# Review of minibinder variants against a PARP-type domain-containing protein

The target was a PARP-type domain-containing protein from Euteleostomi.

Target sequence: MAESSDRLYRAECAKSGRASCKKCGESIPRDSLRMAFMVQSPMCQGKVPHWYHFSCLWKVGHSIRQPGIEVDGFSELRWDDQQKVKKAAEAGGSHPPLPCCQLL

Starting minibinder: SINNPSPRELVAKGKDLVSKMENVPVKSARLKRDADYQRADLEKKIRAMQRAIAAGGPIDEDVVEGLKSAMYYAKMALMAIKRANQ

Structure prediction before any mutation:
């Protein structure tokens, strides 16, 4: 049960206002819906979240087809936030993927 | 734990990475601009962690994760420079 997730994405309400969005560089407000791209770091055990404002994640070309499977923490989101993620995933899945270096 | 560096270890590793980035030759203006941006972000996150350590209380997970993330991007920038030099 407690095995670390191999999912590439995570979603949650922001725990503080101290995280910075990797797309725009601005802080992510506390308690707002935020999404991370999860990256294995060679310098640390486990994956490290690279946080984005909810809207910013989709602007860097990420594609998520089944959020309930692909997004860690999806089932723990409020219903409203689950619907936002599902809607955004449907819209974002229709454009071509960006090159790997732009998925940072 | 051995595989879970402490806040002080993260600062030390971050500072080492900054030093390596300052000492690597960079021929490409694009690579230099990207590396300078990532190094500046890393330095900012190191200072945030140092302030959190000095405060003496529990360290905000976002500060820890922010430093780890900045180290990842800085390392990628350094690796790109090293590949371009070879």
């Amino acid at each position: 049960m407690a095995e670390s997730s191999d999912r590439l994405y995570r979603a949650e309400c922001a725990k503080s206002g101290r995280a910075s969005c990797k797309k725009c560089g601005e802080s992510i407000p506390r308690d707002s819906l935020r999404m991370a791209f999860m990256v294995q770091s060679p310098m640390c055990q486990g994956k490290v979240p690279h946080w984005y404002h909810f809207s910013c994640l989709w602007k860097v070309g990420h594609s998520i087809r089944q959020p309930g499977i692909e997004v860690d923490g999806f089932s723990e989101l409020r219903w409203d936030d689950q619907q936002k993620v599902k809607k955004a995933a449907e819209a974002g899945g229709s454009h071509p993927p960006l090159p790997c270096c732009q998925l940072l | 734990s051995i595989n879970n560096p402490s806040p002080r270890e993260l600062v030390a590793k971050g500072k080492d990475l900054v030093s390596k980035m300052e000492n690597v030759p960079v021929k490409s203006a694009r690579l230099k601009r990207d590396a300078d941006y990532q190094r500046a972000d890393l330095e900012k996150k190191i200072r945030a962690m140092q302030r959190a350590i000095a405060a003496g209380g529990p360290i905000d997970e976002d500060v820890v994760e922010g430093l780890k993330s900045a180290m990842y991007y800085a390392k990628m920038a350094l690796m790109a420079i090293k590949r371009a030099n070879q």

All structures and binding effects described here were predicted by computation, and none was measured.

Candidate 1. Against the target, Asn3Gln was predicted to perform on par with the parent, meaning the best design so far, here the starting one. Binder Asn3, in the N-terminal loop, lay against target Gln45 and formed a backbone-to-backbone hydrogen bond with it. The longer glutamine only grazed Gln45, and binder Ser69 also lost its hydrogen bond to target Lys22. These contacts appeared to matter little, and the parent was kept.

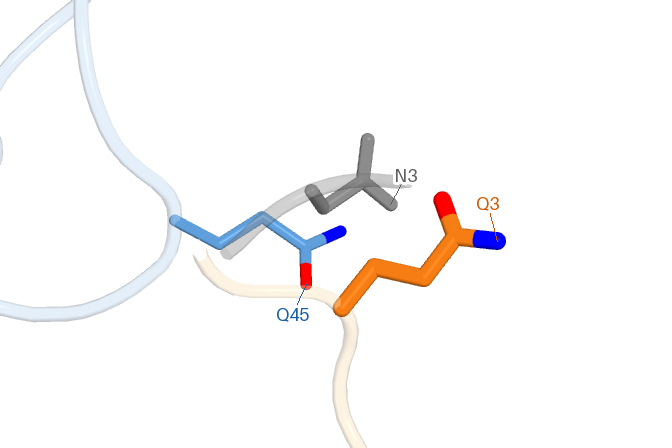
Asn3Gln beside target Gln45, with the old side chain in gray, the new one in orange and the target in blue. Only one of the repeated predictions is pictured each time, with dashes for its possible hydrogen bonds; only those that persist from model to model count as bonds in the text.

Candidate 2. The Glu65Val variant's predicted affinity sank below the parent's. In helix 3, binder Glu65 rested on target Pro49 and hydrogen-bonded to target Trp51, whereas the variant could not be placed reliably on the target. Valine has no polar side-chain group, and its branching suits helices poorly. Either could have contributed, and Glu65 stayed.

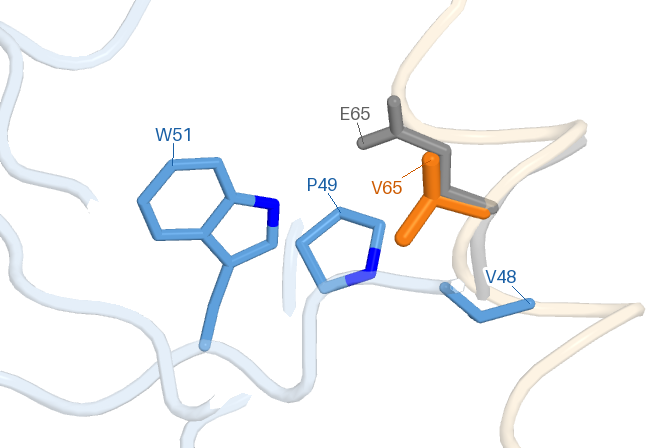
Glu65Val with target Val48, Pro49 and Trp51.

Candidate 3. With Glu65Tyr, recognition of the target was expected to deteriorate. No dependable binding geometry emerged to compare with the glutamate's contacts to target Pro49 and Trp51. Tyrosine can stack against both proline and tryptophan, but this result and the valine one suggested a site ill suited to bulky or largely nonpolar groups. The replacement was dropped.

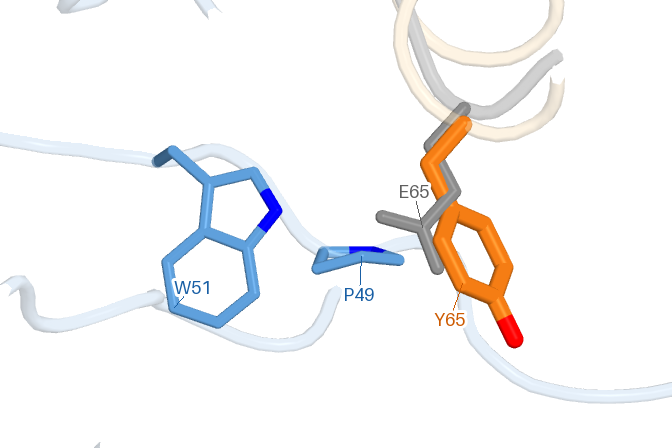
Glu65Tyr with target Pro49 and Trp51.

Candidate 4. Under Leu10Lys, computed affinity for the target went down. Binder Leu10, in helix 1, had no consistent target contact, so no lost interaction explained the decline or the variant's uncertain placement. A charge in place of leucine may have disturbed packing among the binder's own helices. Leu10 was retained.

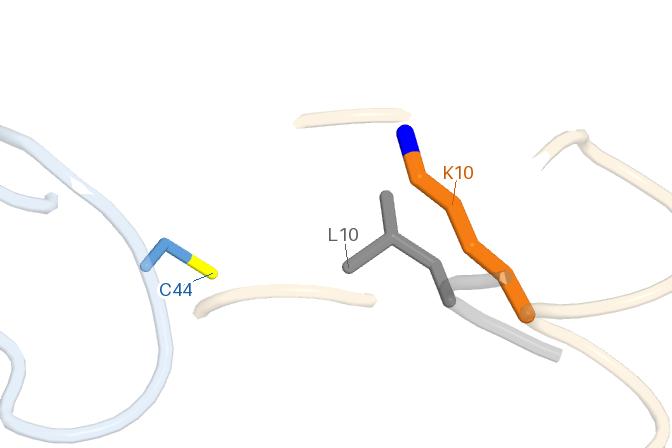
Leu10Lys with target Cys44.

Candidate 5. The Ser69Asp variant was predicted to perform worse against the target than the parent. Binder Ser69, in helix 3, hydrogen-bonded to target Lys22. Aspartate could in principle have paired with that lysine, but the variant gave no trustworthy complex. A carboxylate is larger than a hydroxyl and costlier to remove from water, which may have outweighed any attraction. Serine stayed.

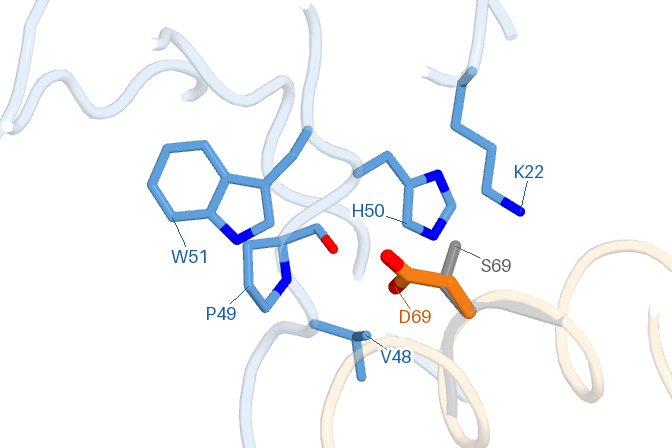
Ser69Asp laid onto the earlier design's pose, with target Lys22, Val48, Pro49, His50 and Trp51.

Candidate 6. The modelled affinity of Lys45Arg fell below that of the parent. Binder Lys45, in helix 2, only brushed target Ser20, and with arginine the binding arrangement became uncertain. The replacement kept the positive charge while enlarging the group that carried it. So marginal a contact did not account for the loss, and the parent stood.

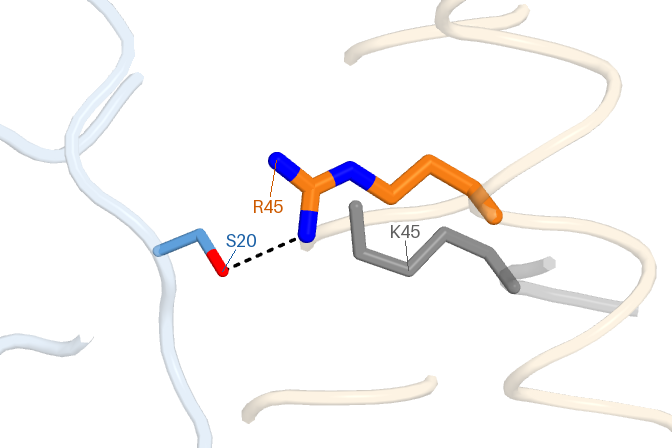
Lys45Arg with target Ser20.

Candidate 7. With Ser69Gln, predicted recognition of the target deteriorated. The parent's serine hydrogen-bonded to target Lys22, but the glutamine variant had no well-defined position on the target. Since a neutral amide and an acid had both fared worse here, limited room was a likelier shared cause than charge. Ser69 was again kept.

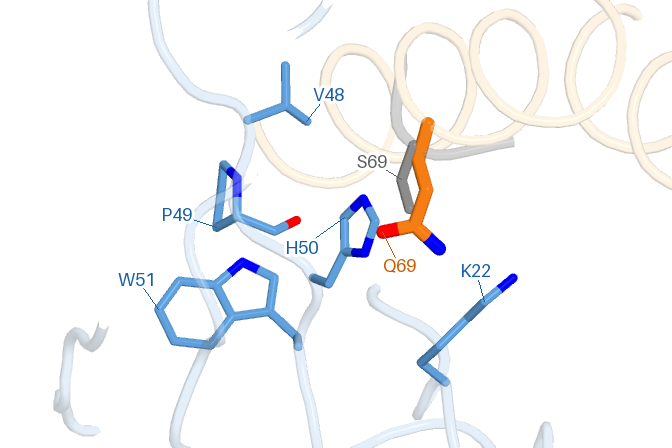
Ser69Gln with target Lys22, Val48, Pro49, His50 and Trp51.

Candidate 8. Under Lys75Tyr, predicted affinity rose sharply. Binder Lys75, in helix 3, had leaned on target Met43 alone, while tyrosine covered both Pro42 and Met43. An aromatic ring probably matched this nonpolar stretch of target loop better than a flexible, charged chain. Elsewhere, binder Ser69 switched its hydrogen bond from target Lys22 to His50, binder Tyr73 lost its hydrogen bond to His50, and binder Asn3 stopped packing against target Gln45. The variant became the parent.

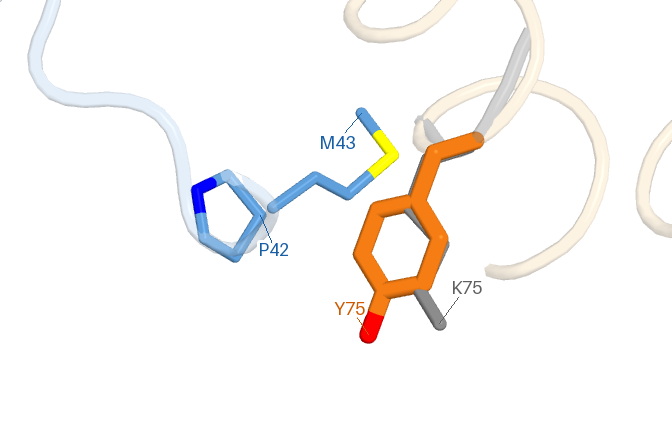
Lys75Tyr with target Pro42 and Met43.

Candidate 9. Against the target, Asp34Glu performed about as well as the new parent in the predictions. Neither acid at this helix 2 position made a lasting contact with the target. Adding a methylene group while keeping the charge apparently changed little, and the replacement was not carried forward.

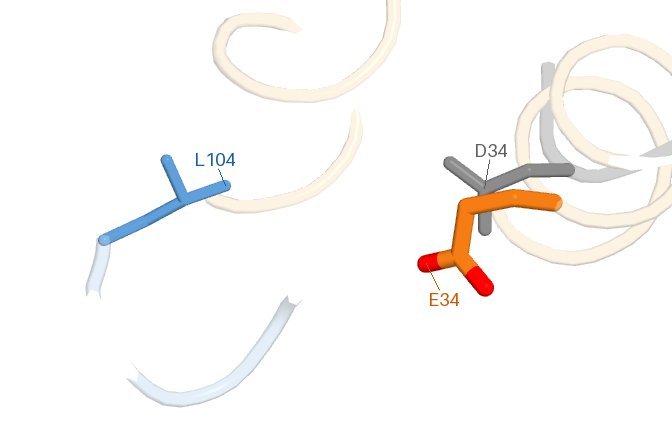
Asp34Glu with target Leu104.

Candidate 10. The Glu65Asn variant's computed affinity rose above the parent's. Asparagine kept the contact with target Pro49 but gave up the glutamate's hydrogen bond to target Trp51, so the contacts alone did not explain the gain. A compact, neutral, polar group may have been easier to bury than glutamate while fitting better than valine or tyrosine, although those two were tried in an earlier parent. Asn65 joined Tyr75 in the parent.

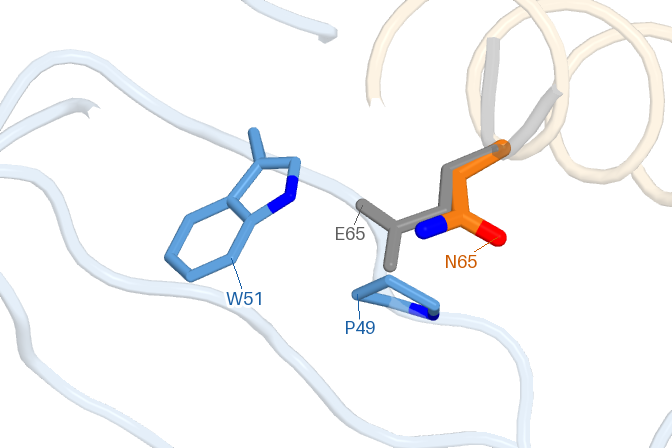
Glu65Asn with target Pro49 and Trp51.

Candidate 11. With Tyr73Glu, recognition of the target was predicted to continue essentially unaltered. Binder Tyr73, in helix 3, lay against target Lys22 and His50. Glutamate lost the Lys22 contact but stayed against His50 and added a hydrogen bond to it. The trade appeared roughly even, suggesting that the ring was dispensable. The parent was unchanged.

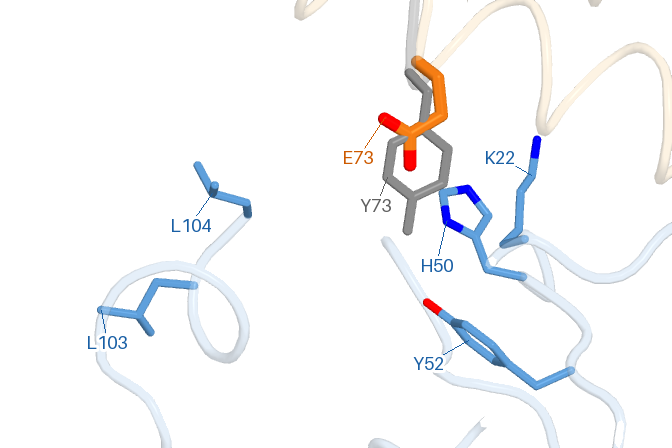
Tyr73Glu with target Lys22, His50, Tyr52, Leu103 and Leu104.

Candidate 12. Under Ala70Glu, modelled affinity dropped. Binder Ala70, in helix 3, scarcely reached target Lys22. Glutamate formed a salt bridge with that lysine, while the existing bridge from binder Asp41 disappeared. One ion pair thus replaced another, and the added bulk and charge may have carried a cost with nothing to offset it. Alanine was retained.

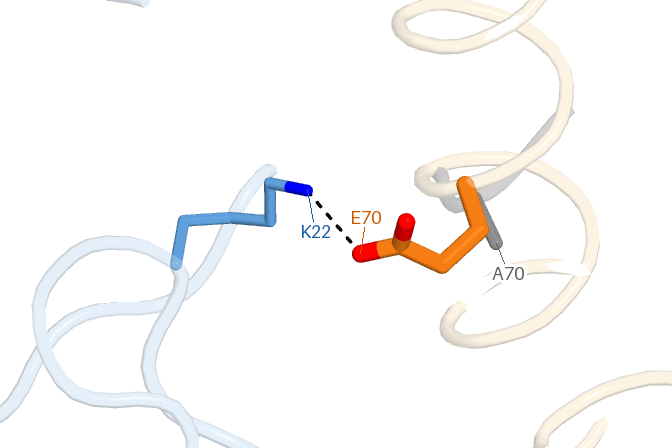
Ala70Glu with target Lys22.

Candidate 13. The Tyr73Ser variant was predicted to outperform the parent. Where the ring had pressed against target Lys22 and His50, serine hydrogen-bonded to Lys22. Binder Ser69 also gained a backbone hydrogen bond with Lys22, and binder Asp41 lost its salt bridge to it. The small hydroxyl may have let the lysine settle against helix 3 in a way that tyrosine and glutamate did not. Losing the Asp41 bridge therefore seemed insufficient by itself to explain the Ala70Glu result. Ser73 was carried forward.

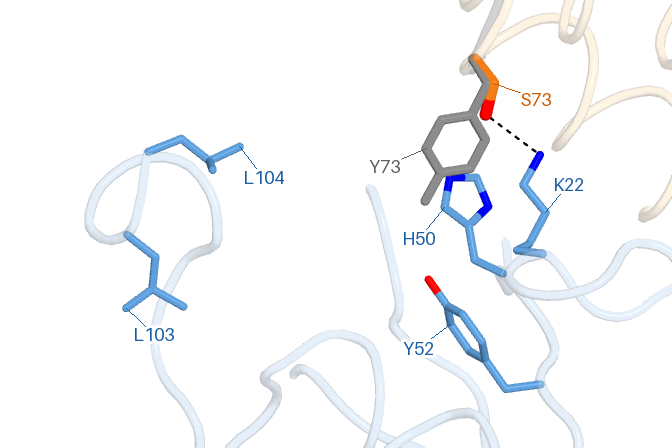
Tyr73Ser with target Lys22, His50, Tyr52, Leu103 and Leu104.

Candidate 14. The expected affinity of Asp60Glu stayed level with the parent's. From the binder loop preceding helix 3, both acids lay along target Arg18 and formed a salt bridge with it. The loop and the long arginine side chain could presumably absorb the extra length. Asp60 remained in the parent.

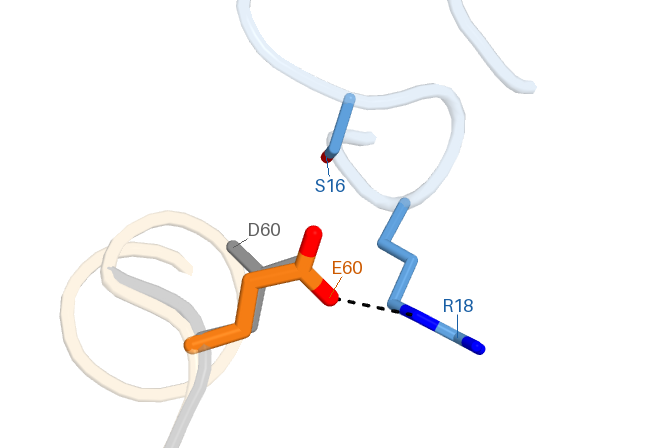
Asp60Glu with target Ser16 and Arg18.

Candidate 15. With Tyr72Leu, computed recognition of the target remained about the same. Binder Tyr72, in helix 3, touched target Val39, Ser41, Pro42 and His50. Leucine kept Val39 and Ser41 and exchanged the others for Met43, while binder Ser69 lost its backbone hydrogen bond with target Lys22. Hydrophobic bulk seemed to matter more here than aromaticity. The parent kept its tyrosine.

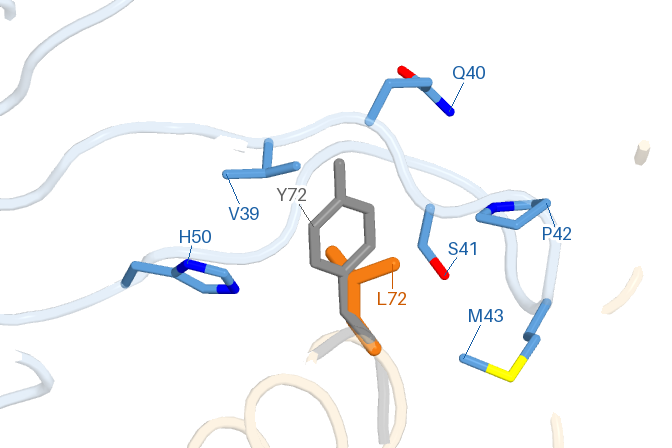
Tyr72Leu with target Val39, Gln40, Ser41, Pro42, Met43 and His50.

Candidate 16. Under Asp62Thr, predicted affinity fell steeply. Binder Asp62, near the start of helix 3, formed a salt bridge with target Arg34, hydrogen-bonded to target Ser16 and nestled against target Arg18 and Ala19. The threonine variant yielded no credible bound arrangement. Its neutral, branched side chain could not supply the ion pair and probably fitted this basic site poorly. Asp62 was kept.

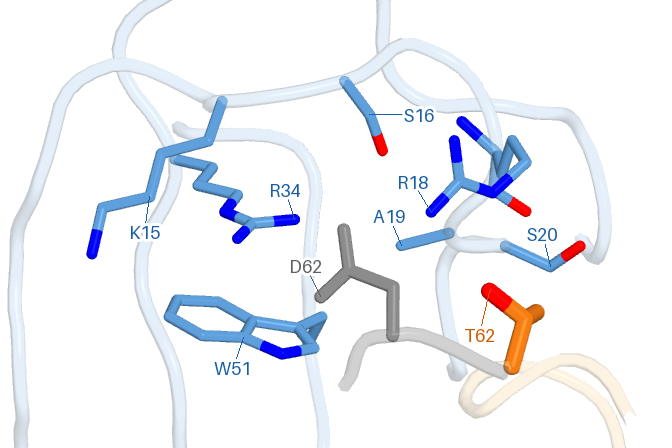
Asp62Thr with target Lys15, Ser16, Arg18, Ala19, Ser20, Arg34 and Trp51.

The best design overall was candidate 13, which carried Glu65Asn/Tyr73Ser/Lys75Tyr. It was predicted to bind far better than the starting minibinder, and its interface was modelled with confidence.

Final sequence: SINNPSPRELVAKGKDLVSKMENVPVKSARLKRDADYQRADLEKKIRAMQRAIAAGGPIDEDVVNGLKSAMYSAYMALMAIKRANQ

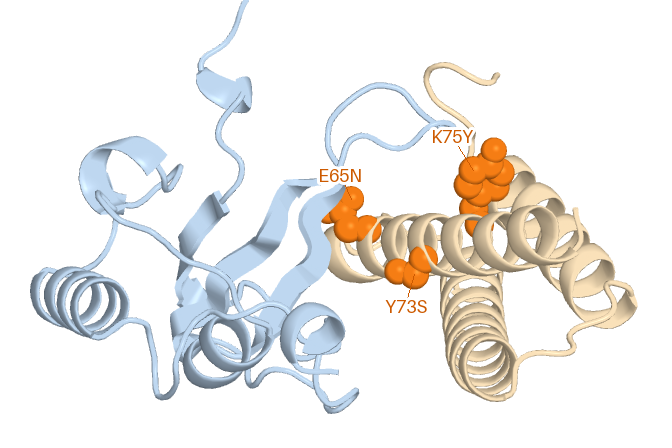
The whole final complex, with the target in pale blue, the binder in pale orange and the side chains that differ from the start as orange spheres.

The predictions favored an interface carried by binder helix 3 and the loop before it, with acids at one end. Binder Asp60, Glu61 and Asp62 paired with target Arg18, Lys15 and Arg34, respectively. Aspartate at 62 looked especially important, although only threonine was compared with it. Position 60 accepted either acid, and position 61 was not varied.

In the middle of the helix, the predictions favored small, neutral, polar side chains: Asn65 against target Pro49, Ser69 bonded to target Lys22 and His50, and Ser73 bonded to Lys22. Toward the far end they favored hydrophobic cover for target Val39, Pro42 and Met43. Tyrosine at binder position 75 gave the largest predicted gain, and either tyrosine or leucine served at 72. Binder Lys68 on target Cys44 and Val48, and binder Met71 on target Met43, added packing whose importance went untested.

The predictions argued against removing the charge at binder position 62, placing valine or tyrosine at 65, enlarging Ser69, or putting an acid at 69 or 70 merely because target Lys22 was close. They also favored leaving binder Leu10 and Lys45 alone, even though those residues had little or no contact with the target.